The binder covers a patch of a SpoIIAA-like protein from Hyphomicrobiales where the C-terminal helix lies beside strands and a loop from near the N-terminus. The patch mixes nonpolar side chains with polar and charged ones. The binder is a nanobody of 125 residues, numbered sequentially along the chain. Nothing here is measured: the structures are predictions, and every verdict on binding is computed from their interfaces.

Target sequence: MPLHIDIDHDQRLVRTTASGLIFLKDVLDYLDTVATRDVMAYAKLFDATRAEFSLSDDDMMVLGARVSAYAEMDPRGPIALIVASDTAEDLGRRYANLGGAARPLKIFRKIDDGWKWLQAEAKS

Starting nanobody: DVQLVESGGGLVQPGGSLRLSCAASGRSVSSLDMGWFRQAPGKAREFVVAINRDGRTKDAVSLEGRFTISRDNAKNTVYLQINSLRPEDTAVYYCASIVYPPGEVPSDEEFYVYWGQGTLVTVSS

Here is the predicted structure of the unmutated complex.
Amino acid sequence: MPLHIDIDHDQRLVRTTASGLIFLKDVLDYLDTVATRDVMAYAKLFDATRAEFSLSDDDMMVLGARVSAYAEMDPRGPIALIVASDTAEDLGRRYANLGGAARPLKIFRKIDDGWKWLQAEAKS
Amino acid sequence: DVQLVESGGGLVQPGGSLRLSCAASGRSVSSLDMGWFRQAPGKAREFVVAINRDGRTKDAVSLEGRFTISRDNAKNTVYLQINSLRPEDTAVYYCASIVYPPGEVPSDEEFYVYWGQGTLVTVSS
Repeated sequence: MPLHIDIDHDQRLVRTTASGLIFLKDVLDYLDTVATRDVMAYAKLFDATRAEFSLSDDDMMVLGARVSAYAEMDPRGPIALIVASDTAEDLGRRYANLGGAARPLKIFRKIDDGWKWLQAEAKS
Repeated sequence: DVQLVESGGGLVQPGGSLRLSCAASGRSVSSLDMGWFRQAPGKAREFVVAINRDGRTKDAVSLEGRFTISRDNAKNTVYLQINSLRPEDTAVYYCASIVYPPGEVPSDEEFYVYWGQGTLVTVSS
């Protein structure tokens, strides 16, 4: 179970924990889940500190296409992405720039900083 | 937006008890993590106690269980019960809330984004 997704409709929050080796299909399934469960507008905390992503440049192009398709169909909630390595941070920054998707996404090394940022986003 | 209004502060004698109220509006207290903080004159604001939406609580260990938080969803209000009052409990008491629960309620005030204006508790001898 490389991705564990916890959707809280009452608080409009999606909390995801990634662990182990994550491939393109896992990320696409996550995106499709968020879309089909109608929670793209929710705040999202994505804890990737225990994960390693195996994503090629071709995989990133596929992700970009999927992100672009969804970006035109939804209001987009903030995403706090928590990473533990320079490699994961670089991938997160590439993901943030994909497909012209304009959404609040910020990368943190400490999960508490991600939470604090999401609270501040809720005030606006 | 969430608005929080504390009440119930006042002058009390050592050894007494006091219940503070925090009336919330804008959102239901059942959907928020709620906490109480206090600030004594000349000191940093400090964590007192908090309650998550599931009813689990966390309190400052240094306060030895003298402070109890409770929630009344029907009145959209949280309460702080303060027992065995001491002069060092003199402070302005603040109610605060977290929107997105991180799991365990945090004692770090930087998580709390909505704050009341505070209510003064004075414990005189």

The nanobody's CDR3 loop makes most of the starting contacts, chiefly along the target's helix from Asp112 to Lys123, while CDR2 reaches toward the target's Asp8 and Gln11. Each variant is built from and compared with the parent sequence, meaning the best design up to that point. All edits are to the binder.

## Variant 1: R53K + I98H

The binder's Arg53, in CDR2, forms a salt bridge with the target's Asp8 and rests against Gln11. Ile98, in CDR3, lies against the target's Gln119. With both replaced, predicted affinity is much lower.

The variant cannot be placed reliably on the target, so there are no new contacts to read. Lysine keeps the positive charge but lacks arginine's flat, hydrogen-bonding guanidinium group, and histidine puts a polar ring where a hydrocarbon was. Either could be responsible.

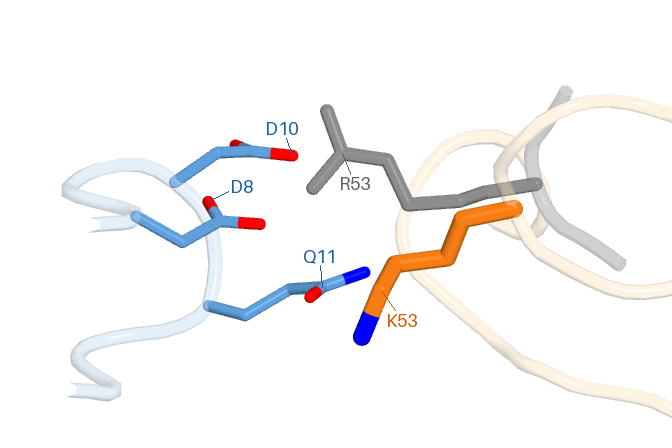
R53K, overlaid on the parent's pose, is shown with the old side chain in gray, the new one in orange and the target's Asp8, Asp10 and Gln11 in blue. These views use one predicted model apiece and draw its polar contacts as dashes; a bond that most other predictions lack is treated as absent in the text.

## Variant 2: R53Y + P102W

Arg53, the partner of the target's Asp8, becomes tyrosine. CDR3's Pro102, which touches the target's Trp115 and makes a backbone hydrogen bond to Arg15, becomes tryptophan. Predicted affinity falls far below the parent's.

No dependable pose emerges. Tyrosine cannot form the salt bridge, and tryptophan adds bulk while removing proline's restraint on the loop. Their effects cannot be separated here.

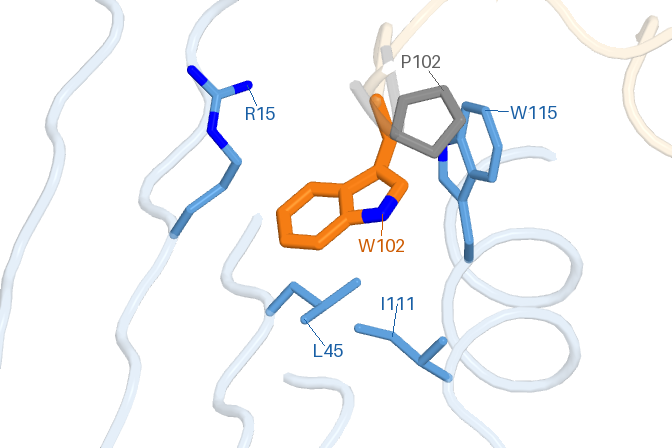
P102W is shown with the target's Arg15, Leu45, Ile111 and Trp115.

## Variant 3: R53K + Y100W

Lysine again replaces Arg53 opposite the target's Asp8, this time alongside an edit to Tyr100. That CDR3 residue nestles among the target's Leu13, Ala43, Trp115, Leu118, Gln119 and Ala122, and its backbone hydrogen-bonds to Gln119. The pair gives a much lower predicted affinity.

Trp100 keeps the tyrosine's contacts and adds others with the target's Gln11, including a hydrogen bond to its backbone. Lys53, however, makes no salt bridge and only grazes Gln11, and the binder's Pro101 loses contact with that glutamine. The missing bridge is a plausible cause, though the larger ring may also disturb the loop. A residue can gain contacts while the design as a whole declines.

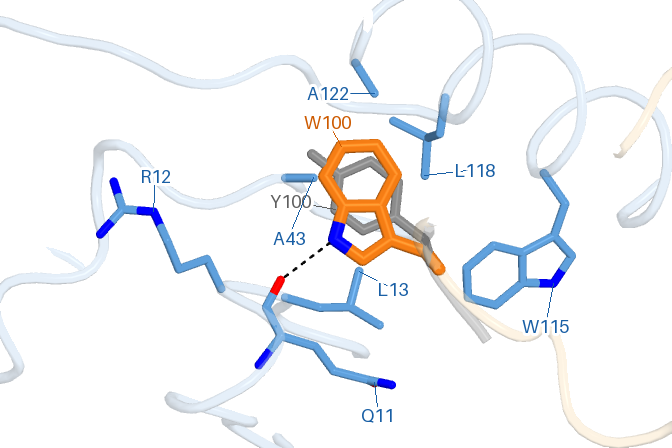
Y100W is shown among the target's Gln11, Arg12, Leu13, Ala43, Trp115, Leu118 and Ala122.

## Variant 4: F111L

Phe111 in CDR3 lies across the target's helix, touching Asp112, Trp115 and Lys116. Changing it to leucine is enough to make predicted affinity much lower.

The position of the binder becomes uncertain. Leucine is hydrophobic too, so that property alone seems insufficient. The broad, flat phenyl ring probably covers the tryptophan and the hydrocarbon part of the lysine in a way that a shorter, branched side chain cannot.

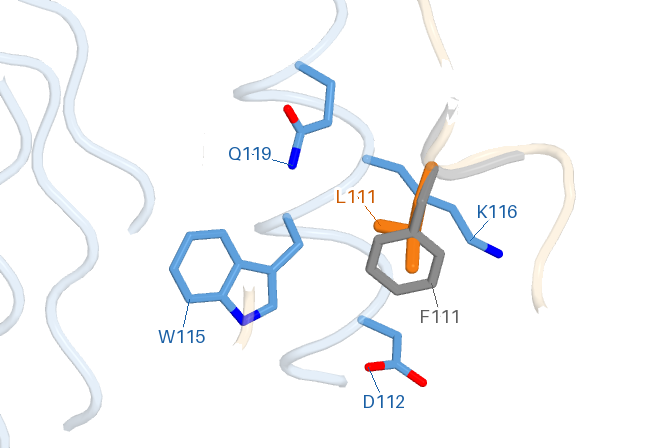
F111L is shown beside the target's Asp112, Trp115, Lys116 and Gln119.

## Variant 5: S31N + D108Q

Ser31 in CDR1 only brushes the target's Gln11, while Asp108 in CDR3 forms a salt bridge with the target's Lys116. Predicted affinity is lower for this variant.

Asn31 gains a backbone hydrogen bond to Gln11. The neutral Gln108 leaves Lys116 and makes just glancing contact with the target's Asp112, and the binder's Glu110 loses its own salt bridge to the lysine. Lost charge pairing probably outweighs the new bond, although neither edit is tested alone.

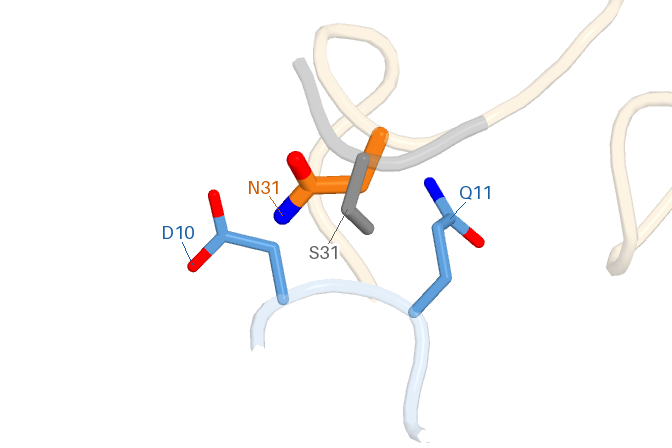
S31N is shown near the target's Asp10 and Gln11.

## Variant 6: V99F + F111M

The binder's Val99 touches the target's Ala122 and hydrogen-bonds to Gln119 through its backbone. Phe111 covers the target's Asp112, Trp115 and Lys116. Together, the edits lower predicted affinity.

Phe99 makes the same contacts as valine. Met111 still reaches Trp115 and Lys116 but no longer Asp112, and the binder's Tyr114 comes away from the target's Lys123. Flexible methionine may be a partial substitute for the ring, but some of the loss could come from the added bulk at position 99.

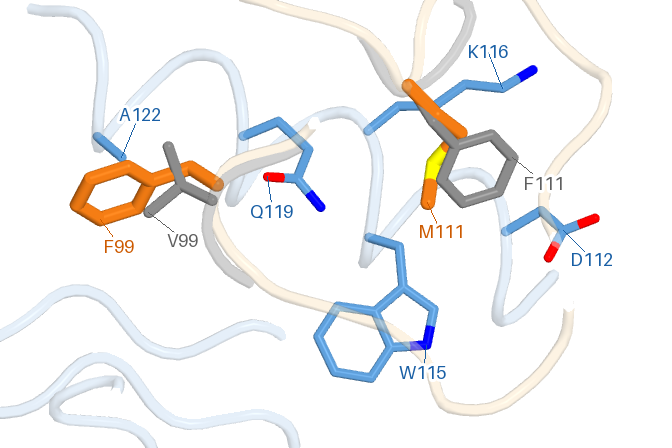
F111M and V99F are shown with the target's Asp112, Trp115, Lys116, Gln119 and Ala122.

## Variant 7: N52T

Asn52 sits next to Arg53 in CDR2 but has no consistent contact with the target. With threonine in its place, predicted affinity is essentially unchanged.

Thr52 stays out of contact too, which likely explains why exchanging these small polar residues matters little. The starting design remains the parent sequence.

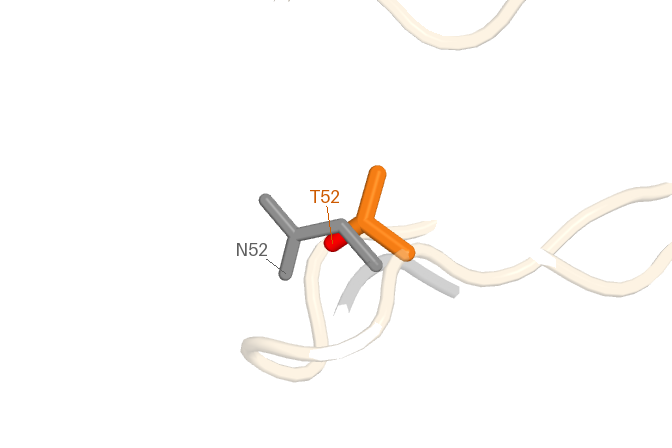
N52T is shown with no target residue close enough to draw.

## Variant 8: I98L + E110D

The binder's Ile98 rests on the target's Gln119, and Glu110 lies against the target's Lys116 and forms a salt bridge with it. Predicted affinity is higher, and both edits enter the parent sequence.

Leu98 still touches Gln119. The shorter Asp110 stays against Lys116 but without the salt bridge, so the contacts do not explain the gain, and neither edit can claim it alone. The result does suggest that a bridge from position 110 is dispensable while Asp108 is present.

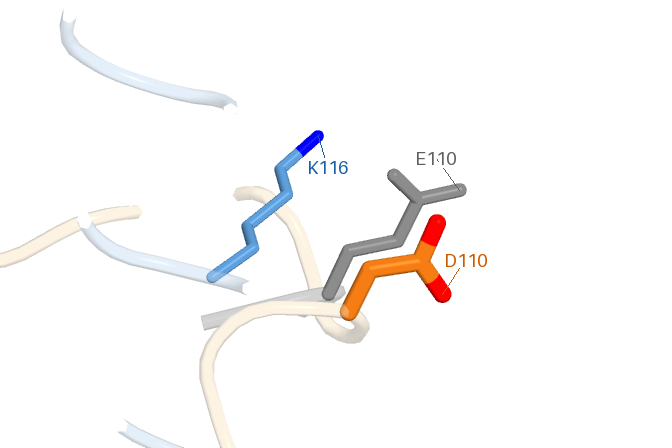
E110D is shown next to the target's Lys116.

## Variant 9: P101S

Pro101, directly after Tyr100 in CDR3, leans on the target's Gln11. Serine here yields a higher predicted affinity and is carried forward into the parent sequence.

Ser101 makes a backbone hydrogen bond to Gln11. Unlike proline, serine has a backbone NH and more freedom to turn, either of which could enable this bond. The binder's Arg27 and Ser31 give up the hydrogen bonds they make to Gln11 in the preceding design, so the glutamine appears to trade CDR1 partners for a more favorable one in CDR3.

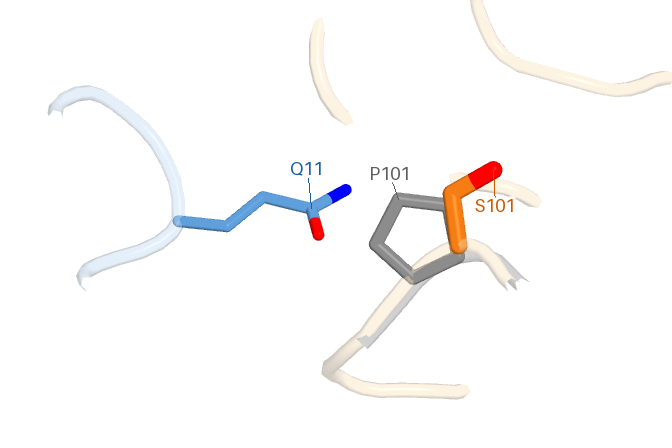
P101S is shown beside the target's Gln11.

## Variant 10: L98T

The binder's Leu98, which lies against the target's Gln119, becomes threonine. The result is a far lower predicted affinity.

The modelling no longer settles on a trustworthy complex. Threonine branches like the original isoleucine but is smaller and carries a hydroxyl. Although the target's glutamine is polar, this position seems to need a sizeable hydrocarbon side chain, perhaps to support the CDR3 loop as well as to touch the target.

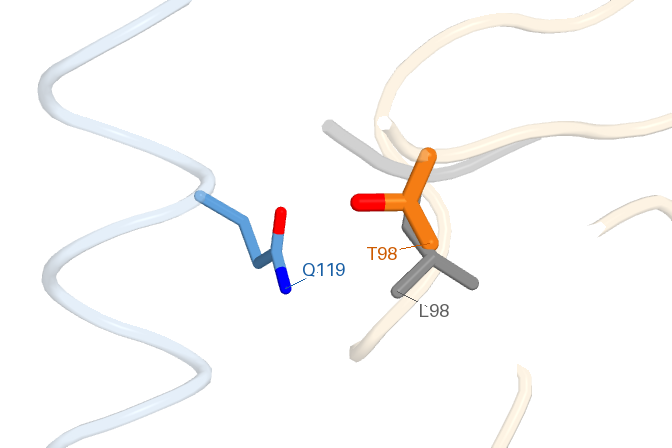
L98T is overlaid on the parent's pose next to the target's Gln119.

## Variant 11: L98H

Histidine now takes the place of Leu98 against the target's Gln119. Predicted affinity is much lower here as well.

No reliable pose is found. Histidine has ample bulk, so its polarity or flat shape is the likelier problem. This suggests that I98H could account for the loss in variant 1 without any help from R53K.

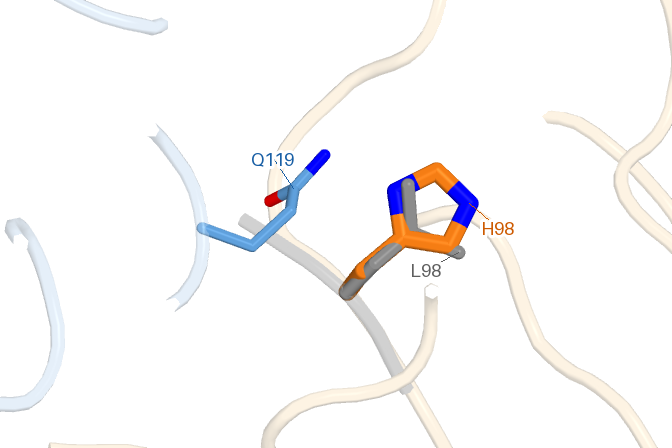
L98H is overlaid on the parent's pose beside the target's Gln119.

## Variant 12: R53N + F111H

These edits replace the binder's Arg53, which pairs with the target's Asp8, and Phe111, which covers the target's Asp112, Trp115 and Lys116. Relative to the parent sequence, predicted affinity drops sharply.

The binder's placement is again unresolved. Asparagine is short and uncharged, and histidine offers a smaller, more polar ring than phenylalanine. Both fit the pattern of earlier losses at these positions, but their shares are unknown.

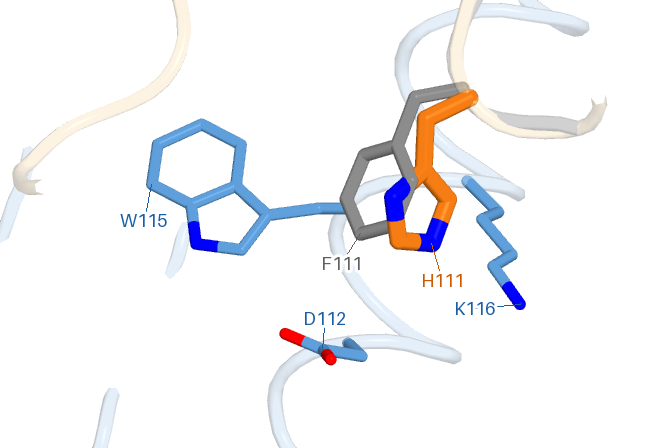
F111H is overlaid on the parent's pose with the target's Asp112, Trp115 and Lys116.

## Variant 13: Y100N

The binder's Tyr100 now touches the target's Gln11 as well as Leu13, Ala43, Trp115, Leu118, Gln119 and Ala122, and keeps its backbone bond to Gln119. Asparagine leaves predicted affinity much lower.

There is no credible pose to inspect. A small amide would leave this largely nonpolar pocket unfilled, probably removing the main anchor between the target's strands and helix. Tryptophan does fill it in variant 3, though that variant also fares poorly.

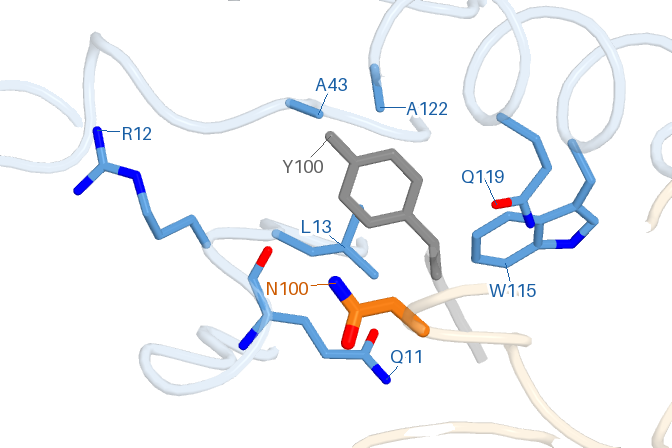
Y100N is overlaid on the parent's pose among the target's Gln11, Arg12, Leu13, Ala43, Trp115, Gln119 and Ala122.

## Variant 14: V113A

Val113, near the end of CDR3, touches the target's Gln119 and Lys123 and makes a backbone hydrogen bond to the lysine. Trimming it to alanine leaves predicted affinity about level, and the parent sequence keeps valine.

Ala113 preserves all these contacts. The backbone and first side-chain carbon apparently do most of the work.

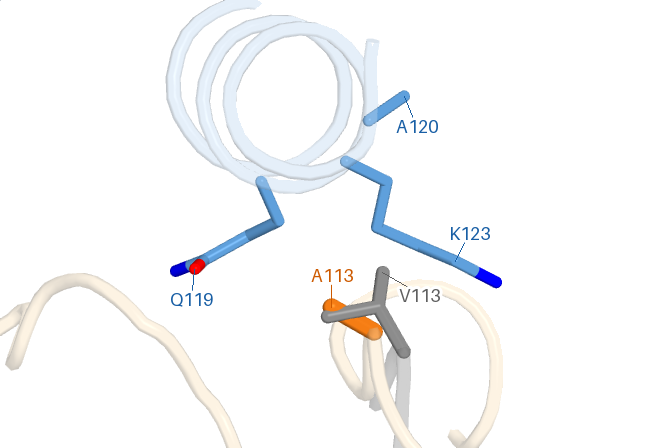
V113A is shown with the target's Gln119, Ala120 and Lys123.

## Variant 15: L98I + P102F

The binder's Leu98, against the target's Gln119, reverts to isoleucine. Pro102, which in this parent touches only the target's Trp115, becomes phenylalanine. Predicted affinity hardly moves, and neither edit is kept.

Ile98 makes only faint contact with Gln119, while Phe102 lies against Trp115 and makes a backbone hydrogen bond to the target's Arg15. The edits may each be neutral or may offset one another. Position 102 evidently can hold an aromatic ring, so bulk alone need not explain variant 2.

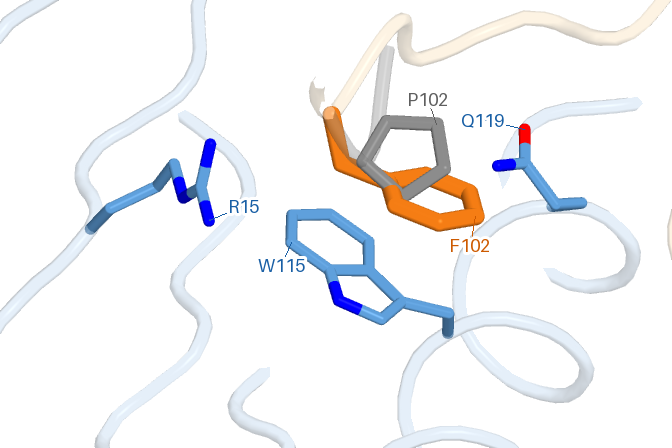
P102F is shown with the target's Arg15, Trp115 and Gln119.

## The resulting design

The best design is variant 9, which carries I98L + P101S + E110D. Its predicted affinity is much higher than the starting nanobody's, and its interface is modelled with confidence. In it, the binder's Arg27 also forms a salt bridge with the target's Asp10.

Final nanobody: DVQLVESGGGLVQPGGSLRLSCAASGRSVSSLDMGWFRQAPGKAREFVVAINRDGRTKDAVSLEGRFTISRDNAKNTVYLQINSLRPEDTAVYYCASLVYSPGEVPSDEDFYVYWGQGTLVTVSS

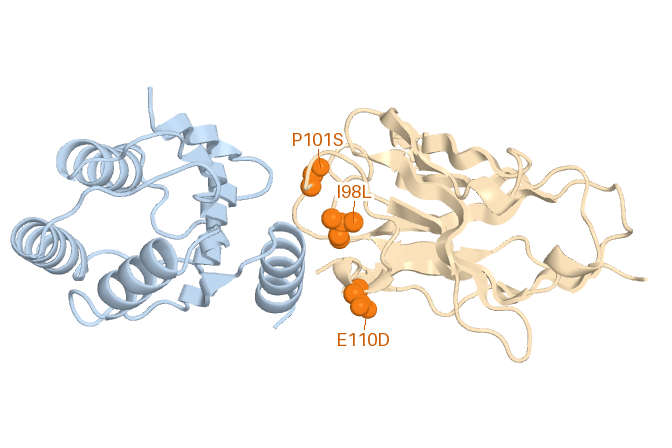
The whole final complex is shown with the target in pale blue, the binder in pale orange and the side chains that differ from the start as orange spheres.

## What this target wants

The predictions favor a hydrophobic center supplied by CDR3: tyrosine at binder position 100 in the pocket around the target's Leu13, Trp115 and Leu118, phenylalanine at 111 across Trp115 and Lys116, and leucine or isoleucine at 98 beside Gln119. Backbone hydrogen bonds surround this center, from binder position 99 and Tyr100 to the target's Gln119, and from position 113 to Lys123. Serine is preferred to proline at 101, where it bonds to the target's Gln11.

At the edges, the predictions favor keeping the binder's Arg53 opposite the target's Asp8 and Asp108 opposite Lys116, although both are only ever edited together with another residue. Binder positions 52, 102, 110 and 113 tolerate at least some change. The edits to avoid, on this computed evidence, are polar residues at 98, a small polar residue at 100, smaller or more polar substitutes for Phe111, and, less certainly, those that break the salt bridges from Arg53 or Asp108.